The binder, an antibody Fv, covered a helix, the neighbouring strands and the N-terminal loop of transcription factor Pcc1 from Ascoidea rubescens DSM 1968. Its light chain (LC) lay mainly along the helix, and its heavy chain (HC) over the strands and loop. All structures and binding outcomes here were computed, not measured.

Target sequence: MSFTSSLTLNIPFQLQNQASIALKTLSVDPILRPDDAKVSYLISYISNCHYLHIDLYAISDRVLRVLANNIIASLKTIVECFDEF

Starting design: VH: DVQLQESGPSLVKPSQTLSLTCSVTGDSVEYGHWSWIRKFPGNRLEYMGYVNSSGGTLYNPSLKSRISITRDTSKNQYYLDLNSVTTEDTATYYCANHDLEYWGQGTLVTVSA VL: DIVLTQSPATLSVTPGNSVSLSCRASQSVDVLLHWYQQKSHESPRLLIKYADVRMSGIPSRFSGSGSGTDFTLSINSVETEDFGMYFCQQGSTEIFTFGGGTKLEIK

Structure prediction before any mutation:
């Protein structure tokens, strides 16, 4: 399996809870076509900031764009929930 | 579907380098993060570190300058080198993907004169 | 380093009874706490991820709960194949750490 397209997102959060909930929420949604794409998640704490690192791999730029847009849309929803509470 | 298998010597002398290979099938070591973990006598597990998709590494500070994790994407393998071993490095060594969902069978490495 | 303390160290149970295993973290790991089973001569098997998400193929008698520093793995109606070691692992830092384990054995 060869993924020719990739993207890394590095999302900063102020609170540990925010990064952890974002990770859990995103990672429980399975990839519909695992032969077409792969996503991996990593948490780090650097300079008093909690990062969620998201590595995206896909068989094409088109698949990568769809995957990235879906993840970003989910992140917007998650972040909006943090702001409401 | 994803399988990992450790290989290498089971006996290493003190001061030598412990070298292990992890062979991966059903997934590619080119993408994501790939880990080494060890289990000491007495059931203590220690995360050793990983190699990522760009060849970058992160190592447990307890192992510092003694550890090296590398990969060969053409063979779909990644490797552990642990320098200057002592009897305290006797353990069962496992390779695993970063999420620690898929583990190899483990290989016991004994460090003894 | 985040220290994970599991208790009890050994838990003896008659098959059919239910048990709870404890994992306590030295500082908050939020929900990034995972549970493994390891039987003799086998590699660890991931049971529960993110405190309470059961992995595919894991029997429903296993469940997890907790967040922050206190976590519990529950096994309802223990079966003979459940005996072995259980480990917790935190994923909130780049270098993962594991608990010392709980041995589940037949009474």
């Amino acid at each position: 399996m060869s993924f020719t397209s990739s993207l890394t997102l590095n999302i900063p959060f102020q609170l540990q809870n925010q990064a952890s909930i974002a990770l859990k929420t995103l990672s429980v949604d399975p990839i519909l076509r695992p032969d077409d794409a792969k996503v991996s998640y990593l948490i780090s704490y650097i300079s008093n900031c909690h990062y969620l690192h998201i590595d995206l791999y896909a068989i094409s730029d088109r698949v990568l764009r769809v995957l990235a847009n879906n993840i970003i849309a989910s992140l917007k929803t998650i972040v909006e929930c943090f702001d409401e509470f | 579907d994803v399988q990992l298998q450790e290989s290498g010597p089971s006996l290493v002398k003190p001061s030598q380098t412990l070298s292990l290979t992890c062979s991966v099938t059903g997934d590619s070591v080119e993408y994501g993060h790939w880990s080494w973990i060890r289990k000491f006598p007495g059931n203590r597990l220690e995360y050793m570190g990983y190699v990522n998709s760009s060849g970058g590494t992160l190592y447990n500070p307890s192992l510092k300058s003694r550890i090296s994790i590398t990969r060969d994407t053409s063979k779909n393998q990644y490797y552990l080198d642990l320098n200057s071993v002592t009897t305290e490095d006797t353990a069962t060594y496992y390779c695993a993907n970063h999420d620690l969902e898929y583990w190899g069978q483990g290989t016991l490495v004994t460090v003894s004169a | 380093d985040i220290v994970l303390t599991q208790s009890p160290a050994t838990l003896s149970v008659t098959p059919g009874n239910s048990v709870s295993l404890s994992c306590r973290a030295s500082q908050s790991v939020d929900v990034l706490l995972h549970w493994y089973q390891q039987k003799s001569h086998e590699s660890p098997r991931l049971l529960i991820k993110y405190a309470d998400v059961r992995m595919s193929g894991i029997p429903s008698r296993f469940s997890g709960s907790g967040s922050g520093t206190d976590f519990t793995l529950s096994i309802n109606s223990v079966e003979t194949e459940d005996f072995g070691m259980y480990f917790c692992q935190q994923g909130s830092t780049e270098i993962f750490t594991f608990g010392g384990g709980t041995k589940l054995e037949i009474k």

Numbering is sequential along each chain. Binder residues are marked HC or LC, and unmarked residues belong to the target. Each design was built on and compared with the template, the best design so far.

## Design 1: HC 27, LC 50

Changing HC aspartate 27 to phenylalanine and LC tyrosine 50 to alanine was predicted to impair binding. HC Phe27 lay against Phe3, Lys38 and Tyr57 but gave up a salt bridge to Lys38. In CDR-L2, alanine removed the ring that had covered Leu23, Lys24 and Ser27. The binder also shifted, and either loss could have mattered.

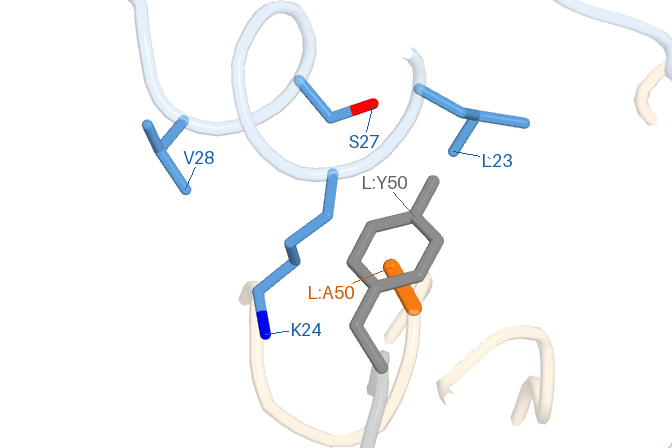
LC tyrosine 50 (gray) to alanine (orange), with target Leu23, Lys24, Ser27 and Val28 in blue. Here and below, any dashes link polar atoms that lie close in one sampled model; some don't hold up in repeat predictions, and the text doesn't count them.

## Design 2: HC 53, LC 32

HC serine 53 to tryptophan, paired with LC leucine 32 to valine, was predicted to impair binding. The serine had hydrogen bonded to Tyr57, which tryptophan only grazed. The shorter valine still met Ser20 and Leu23 but no longer reached Ile43.

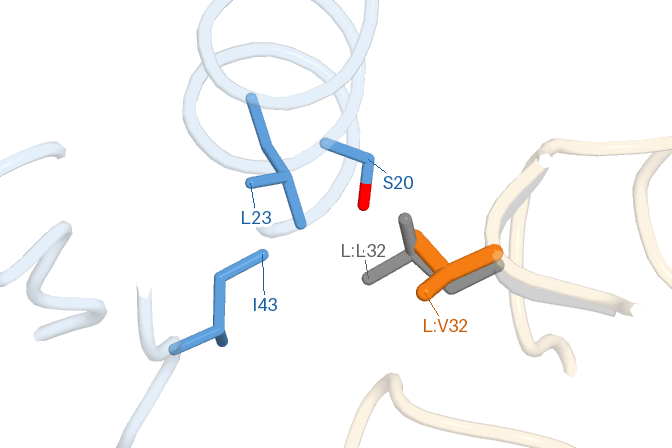
LC leucine 32 to valine, beside target Ser20, Leu23 and Ile43.

## Design 3: HC 101, LC 50

Together, HC glutamate 101 to aspartate and LC tyrosine 50 to phenylalanine were predicted to improve binding. LC Phe50 kept the ring contacts on the helix and the backbone hydrogen bond to Lys24, while losing the bond to Ser27. Neither residue at HC 101 touched the target consistently, so the contacts did not explain the gain. Both substitutions entered the template.

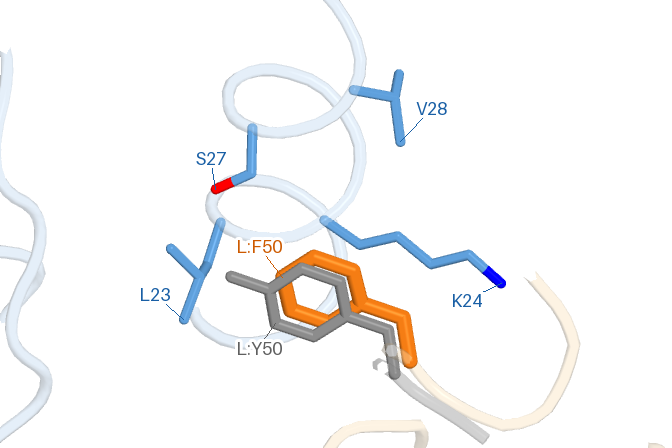
LC tyrosine 50 to phenylalanine, with target Leu23, Lys24, Ser27 and Val28.

## Design 4: HC 31, LC 30 and 53

This design combined HC tyrosine 31 to phenylalanine, LC aspartate 30 to tyrosine and LC valine 53 to proline, and was predicted to impair binding greatly. Hydrogen bonds disappeared between HC 31 and the Phe3 backbone, LC 30 and Asn17, and LC Ser28 and Gln16. Proline touched Lys24, whereas valine had touched Val28. New hydrogen bonds elsewhere apparently did not compensate.

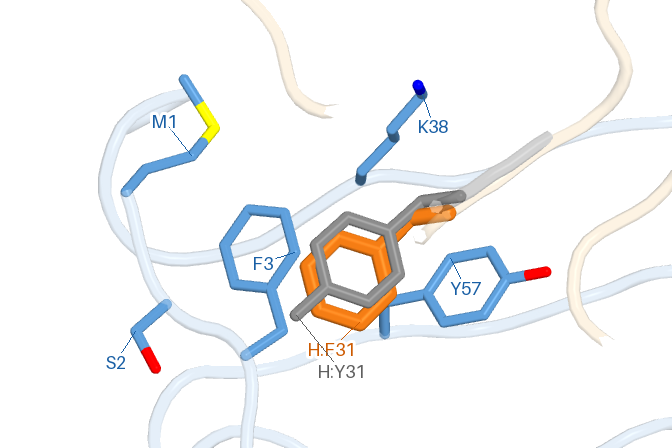
HC tyrosine 31 to phenylalanine, near target Phe3, Lys38 and Tyr57.

## Design 5: LC 28, 31 and 94

LC serine 28 to leucine, LC valine 31 to aspartate and LC glutamate 94 to serine were jointly predicted to impair binding severely. LC Leu28 lost the hydrogen bonding to Gln16. LC Asp31 formed a salt bridge with Lys24 but left Ser20 and Ile21, perhaps because a carboxylate suited that partly nonpolar patch poorly. LC Ser94 traded contact with Leu42 and Ser44 for a hydrogen bond to the Ile43 backbone.

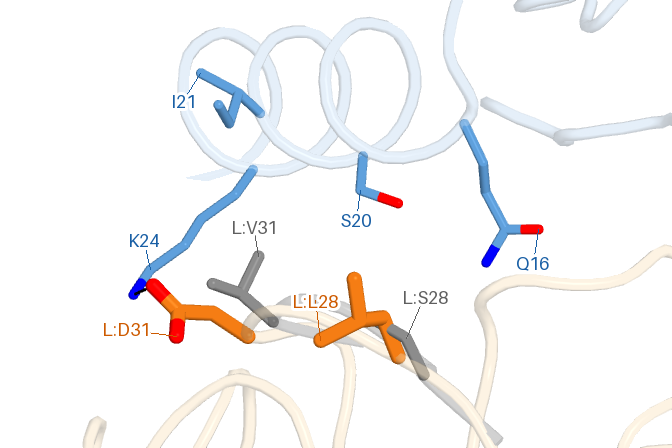
LC valine 31 to aspartate and LC serine 28 to leucine, with target Gln16, Ser20, Ile21 and Lys24.

## Design 6: LC 32

On its own, LC leucine 32 to phenylalanine was predicted to impair binding greatly. This CDR-L1 leucine had rested on Ser20 and Leu23. The new complex could not be modelled reliably, so crowding by the larger, rigid ring was only a possible explanation.

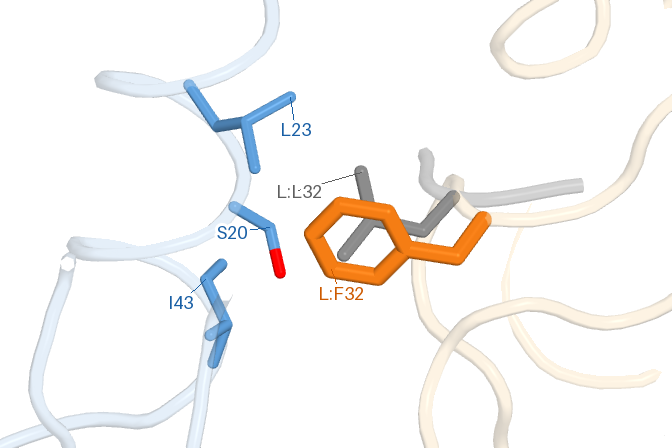
LC leucine 32 to phenylalanine, beside target Ser20, Leu23 and Ile43.

## Design 7: LC 30 and 50

Changing LC aspartate 30 to threonine and LC phenylalanine 50 to lysine was predicted to impair binding severely. In the template, the aspartate hydrogen bonded to Asn17 and the ring lay along the helix. Lysine may have been repelled by Lys24, but no dependable binding arrangement emerged to check this.

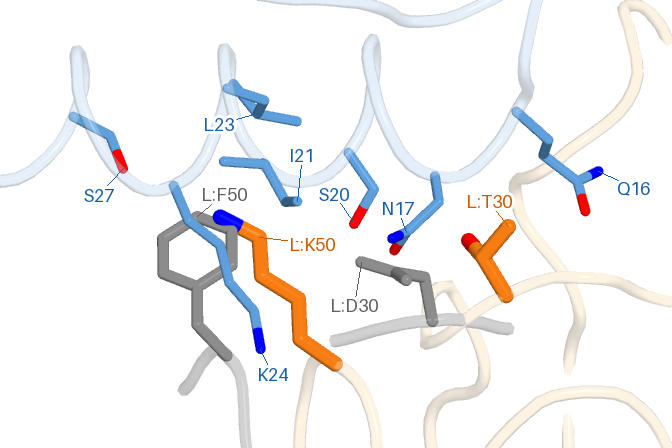
LC phenylalanine 50 to lysine and LC aspartate 30 to threonine, with target Asn17, Ser20, Leu23, Lys24 and Ser27.

## Design 8: LC 52

The single substitution of LC aspartate 52 to proline was predicted to impair binding greatly. It removed a salt bridge to Lys24, and LC Asp30 also lost its bond to Asn17. The missing charge, proline's constraint on the CDR-L2 backbone, or both could have been responsible.

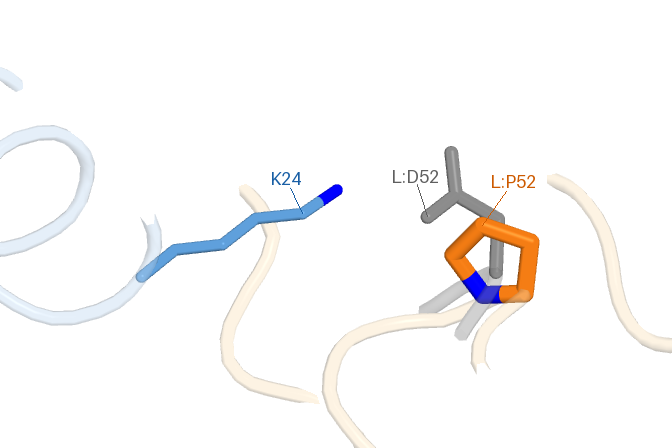
LC aspartate 52 to proline, next to target Lys24.

## Design 9: HC 31

HC tyrosine 31 to phenylalanine, now made alone, was predicted to leave binding about the same, and the template was kept. The ring still met Phe3 and Tyr57, so the hydroxyl's bond to the Phe3 backbone appeared dispensable. The large loss in design 4 therefore probably involved its LC substitutions.

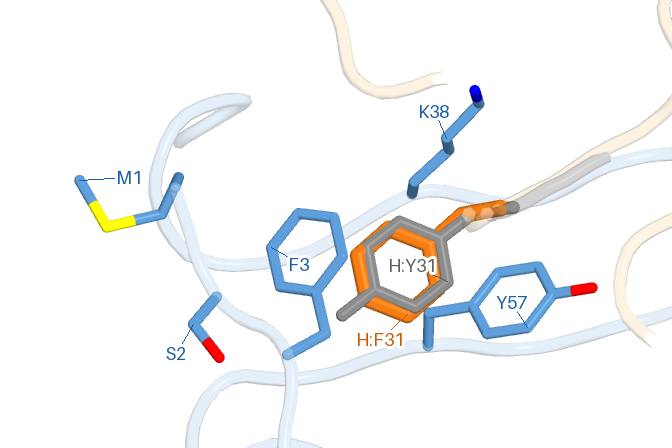
HC tyrosine 31 to phenylalanine, among target Met1, Ser2, Phe3, Lys38 and Tyr57.

## Design 10: HC 53, LC 29 and 50

The combination of HC serine 53 to glutamate, LC valine 29 to histidine and LC phenylalanine 50 to methionine was predicted to impair binding severely. The serine had bonded to Tyr57, the valine had brushed Gln16 and the ring had lain on the helix. The binder's new placement was too uncertain to show which change mattered.

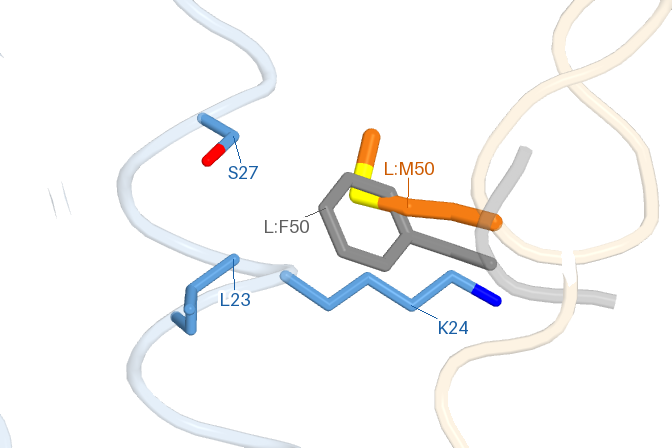
LC phenylalanine 50 to methionine, with target Leu23, Lys24 and Ser27.

## Design 11: HC 31

Changing HC tyrosine 31 to isoleucine was predicted to impair binding. Isoleucine still touched Phe3 and Tyr57 but lost the hydrogen bonds to Phe3 and Lys38. Since phenylalanine had been tolerated and had kept the backbone bond to Lys38, a flat ring probably fitted here better than a branched side chain.

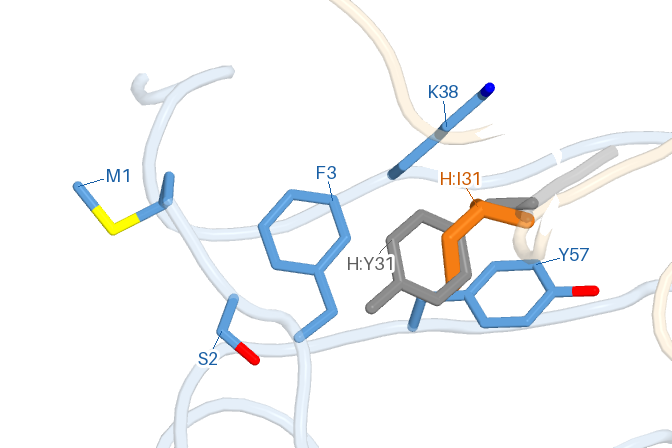
HC tyrosine 31 to isoleucine, near target Phe3, Lys38 and Tyr57.

## Design 12: HC 33

In CDR-H1, HC histidine 33 to arginine was predicted to improve binding. Arginine kept the contact with Leu42 and added a salt bridge to Asp55, although HC Tyr50 eased away from Leu42. A long side chain with a positive tip plausibly suited this pairing of a nonpolar residue and an acid. This design became the template.

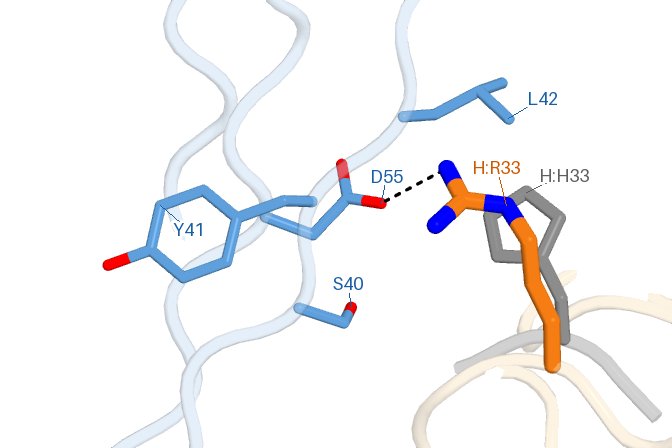
HC histidine 33 to arginine, with target Ser40, Tyr41, Leu42 and Asp55.

## Design 13: HC 31 and 50

HC tyrosine 31 to glutamine, made with HC tyrosine 50 to valine, was predicted to impair binding greatly. Glutamine preserved the hydrogen bonds and contacts at HC 31, valine lost only a glancing touch on Leu42, and HC Ser53 stopped resting against Tyr57. These modest changes did not account for so large an effect.

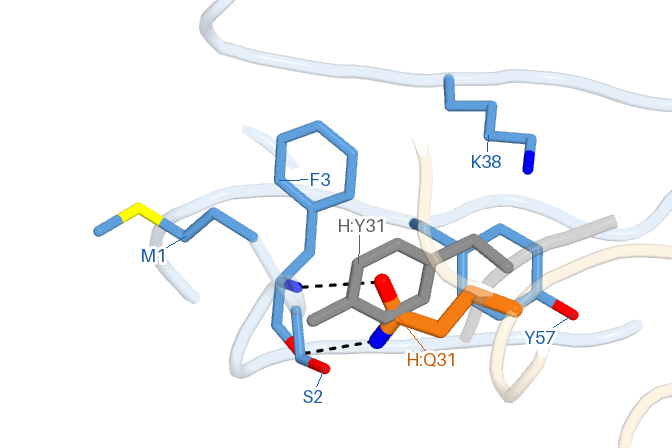
HC tyrosine 31 to glutamine, among target Ser2, Phe3, Lys38 and Tyr57.

## Design 14: HC 32, LC 31

Pairing HC glycine 32 to lysine with LC valine 31 to isoleucine was predicted to impair binding severely. The lysine placed a positive charge close to Lys38, which lost its hydrogen bond to the HC Tyr31 backbone. Isoleucine retained Ser20 and Lys24, though LC Leu32 lost contact with Leu23 and LC Phe50 its bond to Lys24. Charge repulsion was a plausible cause but was not isolated.

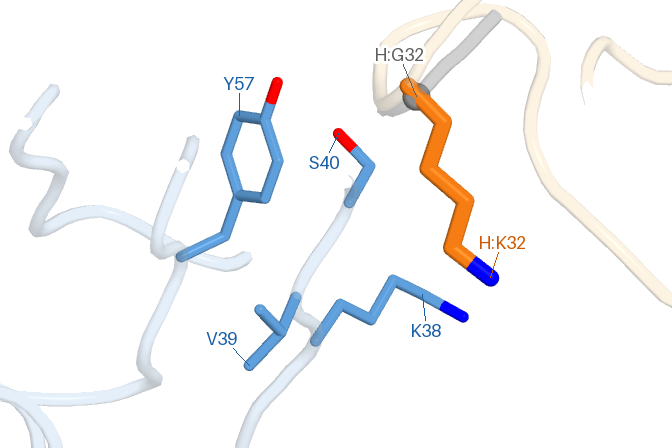
HC glycine 32 to lysine, beside target Lys38, Val39, Ser40 and Tyr57.

## Design 15: HC 31, 33 and 99

HC tyrosine 31 to serine, HC arginine 33 to histidine and HC aspartate 99 to asparagine were together predicted to impair binding. Serine added a hydrogen bond to Lys38 but lost Phe3, and histidine gave up the Asp55 salt bridge. HC 99 had no stable target contact in either form.

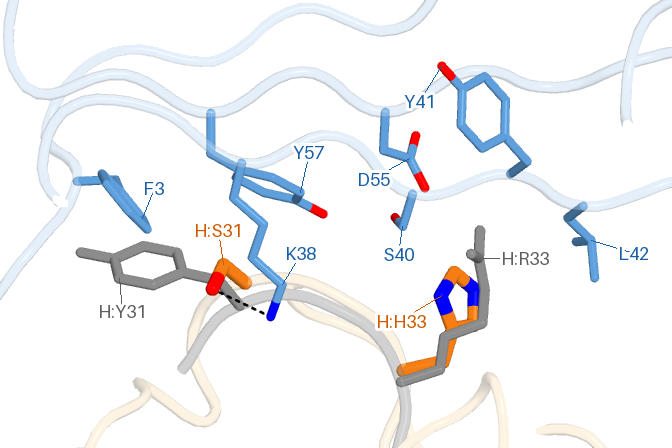
HC tyrosine 31 to serine and HC arginine 33 to histidine, with target Phe3, Lys38, Leu42, Asp55 and Tyr57.

## Design 16: HC 33 and 34, LC 32

A design carrying HC arginine 33 to tyrosine, HC tryptophan 34 to tyrosine and LC leucine 32 to threonine was predicted to impair binding. HC Tyr33 replaced the Asp55 salt bridge with a hydrogen bond, and the smaller, polar LC Thr32 scarcely reached Ser20 and Leu23. A new bond from HC Tyr34 to Lys38 apparently did not offset these changes.

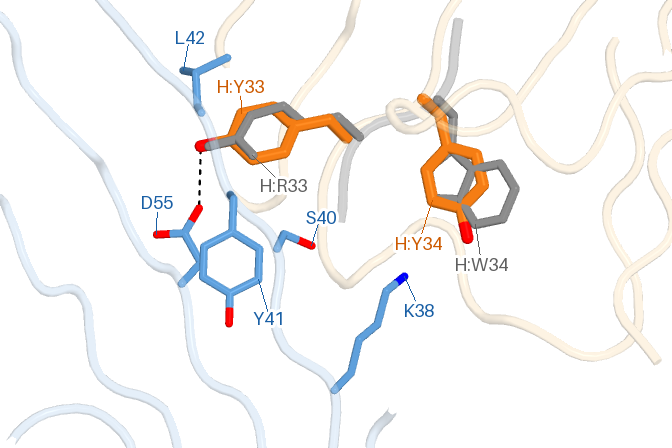
HC arginine 33 to tyrosine and HC tryptophan 34 to tyrosine, with target Lys38, Ser40, Leu42 and Asp55.

## Design 17: HC 28, 58 and 98

Combining HC serine 28 to arginine, HC leucine 58 to valine and HC histidine 98 to phenylalanine was predicted to improve binding. In CDR-H3, phenylalanine settled against Leu42, which histidine had only skimmed. HC Arg28 grazed Met1, and HC 58 still made no lasting contact. The added nonpolar contact may have helped, but it was not tested alone. All three substitutions were kept.

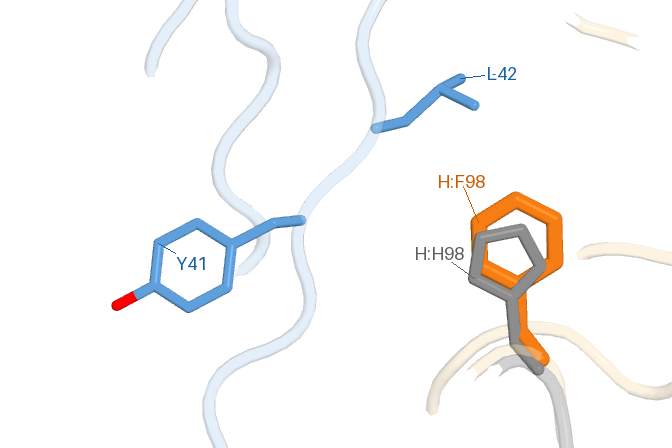
HC histidine 98 to phenylalanine, next to target Tyr41 and Leu42.

## The resulting binder

Design 17 was the best overall and was predicted to improve binding greatly over the start. It carried HC Arg28, HC Arg33, HC Val58, HC Phe98, HC Asp101 and LC Phe50.

Final sequence: VH: DVQLQESGPSLVKPSQTLSLTCSVTGDRVEYGRWSWIRKFPGNRLEYMGYVNSSGGTVYNPSLKSRISITRDTSKNQYYLDLNSVTTEDTATYYCANFDLDYWGQGTLVTVSA VL: DIVLTQSPATLSVTPGNSVSLSCRASQSVDVLLHWYQQKSHESPRLLIKFADVRMSGIPSRFSGSGSGTDFTLSINSVETEDFGMYFCQQGSTEIFTFGGGTKLEIK

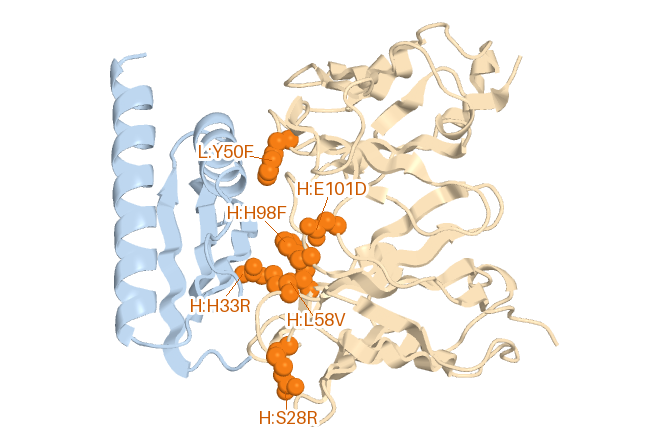
The final complex, with the target pale blue, the binder pale orange and side chains that differ from the start as orange spheres.

## What the predictions favored

Over the strands and N-terminal loop, the predictions favored an aromatic ring at HC 31 against Phe3 and Tyr57, with or without a hydroxyl, and arginine at HC 33 spanning Leu42 and Asp55. That arginine was the only gain isolated by a single substitution. Combined substitutions gave weaker support to aspartate at HC 27 facing Lys38, glycine at HC 32, a small hydrogen-bonding residue at HC 53 and phenylalanine at HC 98.

Along the helix, they favored leucine at LC 32 and aspartate at LC 52 opposite Lys24. Less directly, they supported an aromatic ring at LC 50, valines at LC 31 and LC 53, and hydrogen-bond partners for Gln16 and Asn17 at LC 28 and LC 30.

The changes to avoid, several seen only in combination, were removing the ring at HC 31 or LC 50, enlarging or shrinking LC 32, putting proline in CDR-L2, and placing positive charge beside Lys24 or Lys38.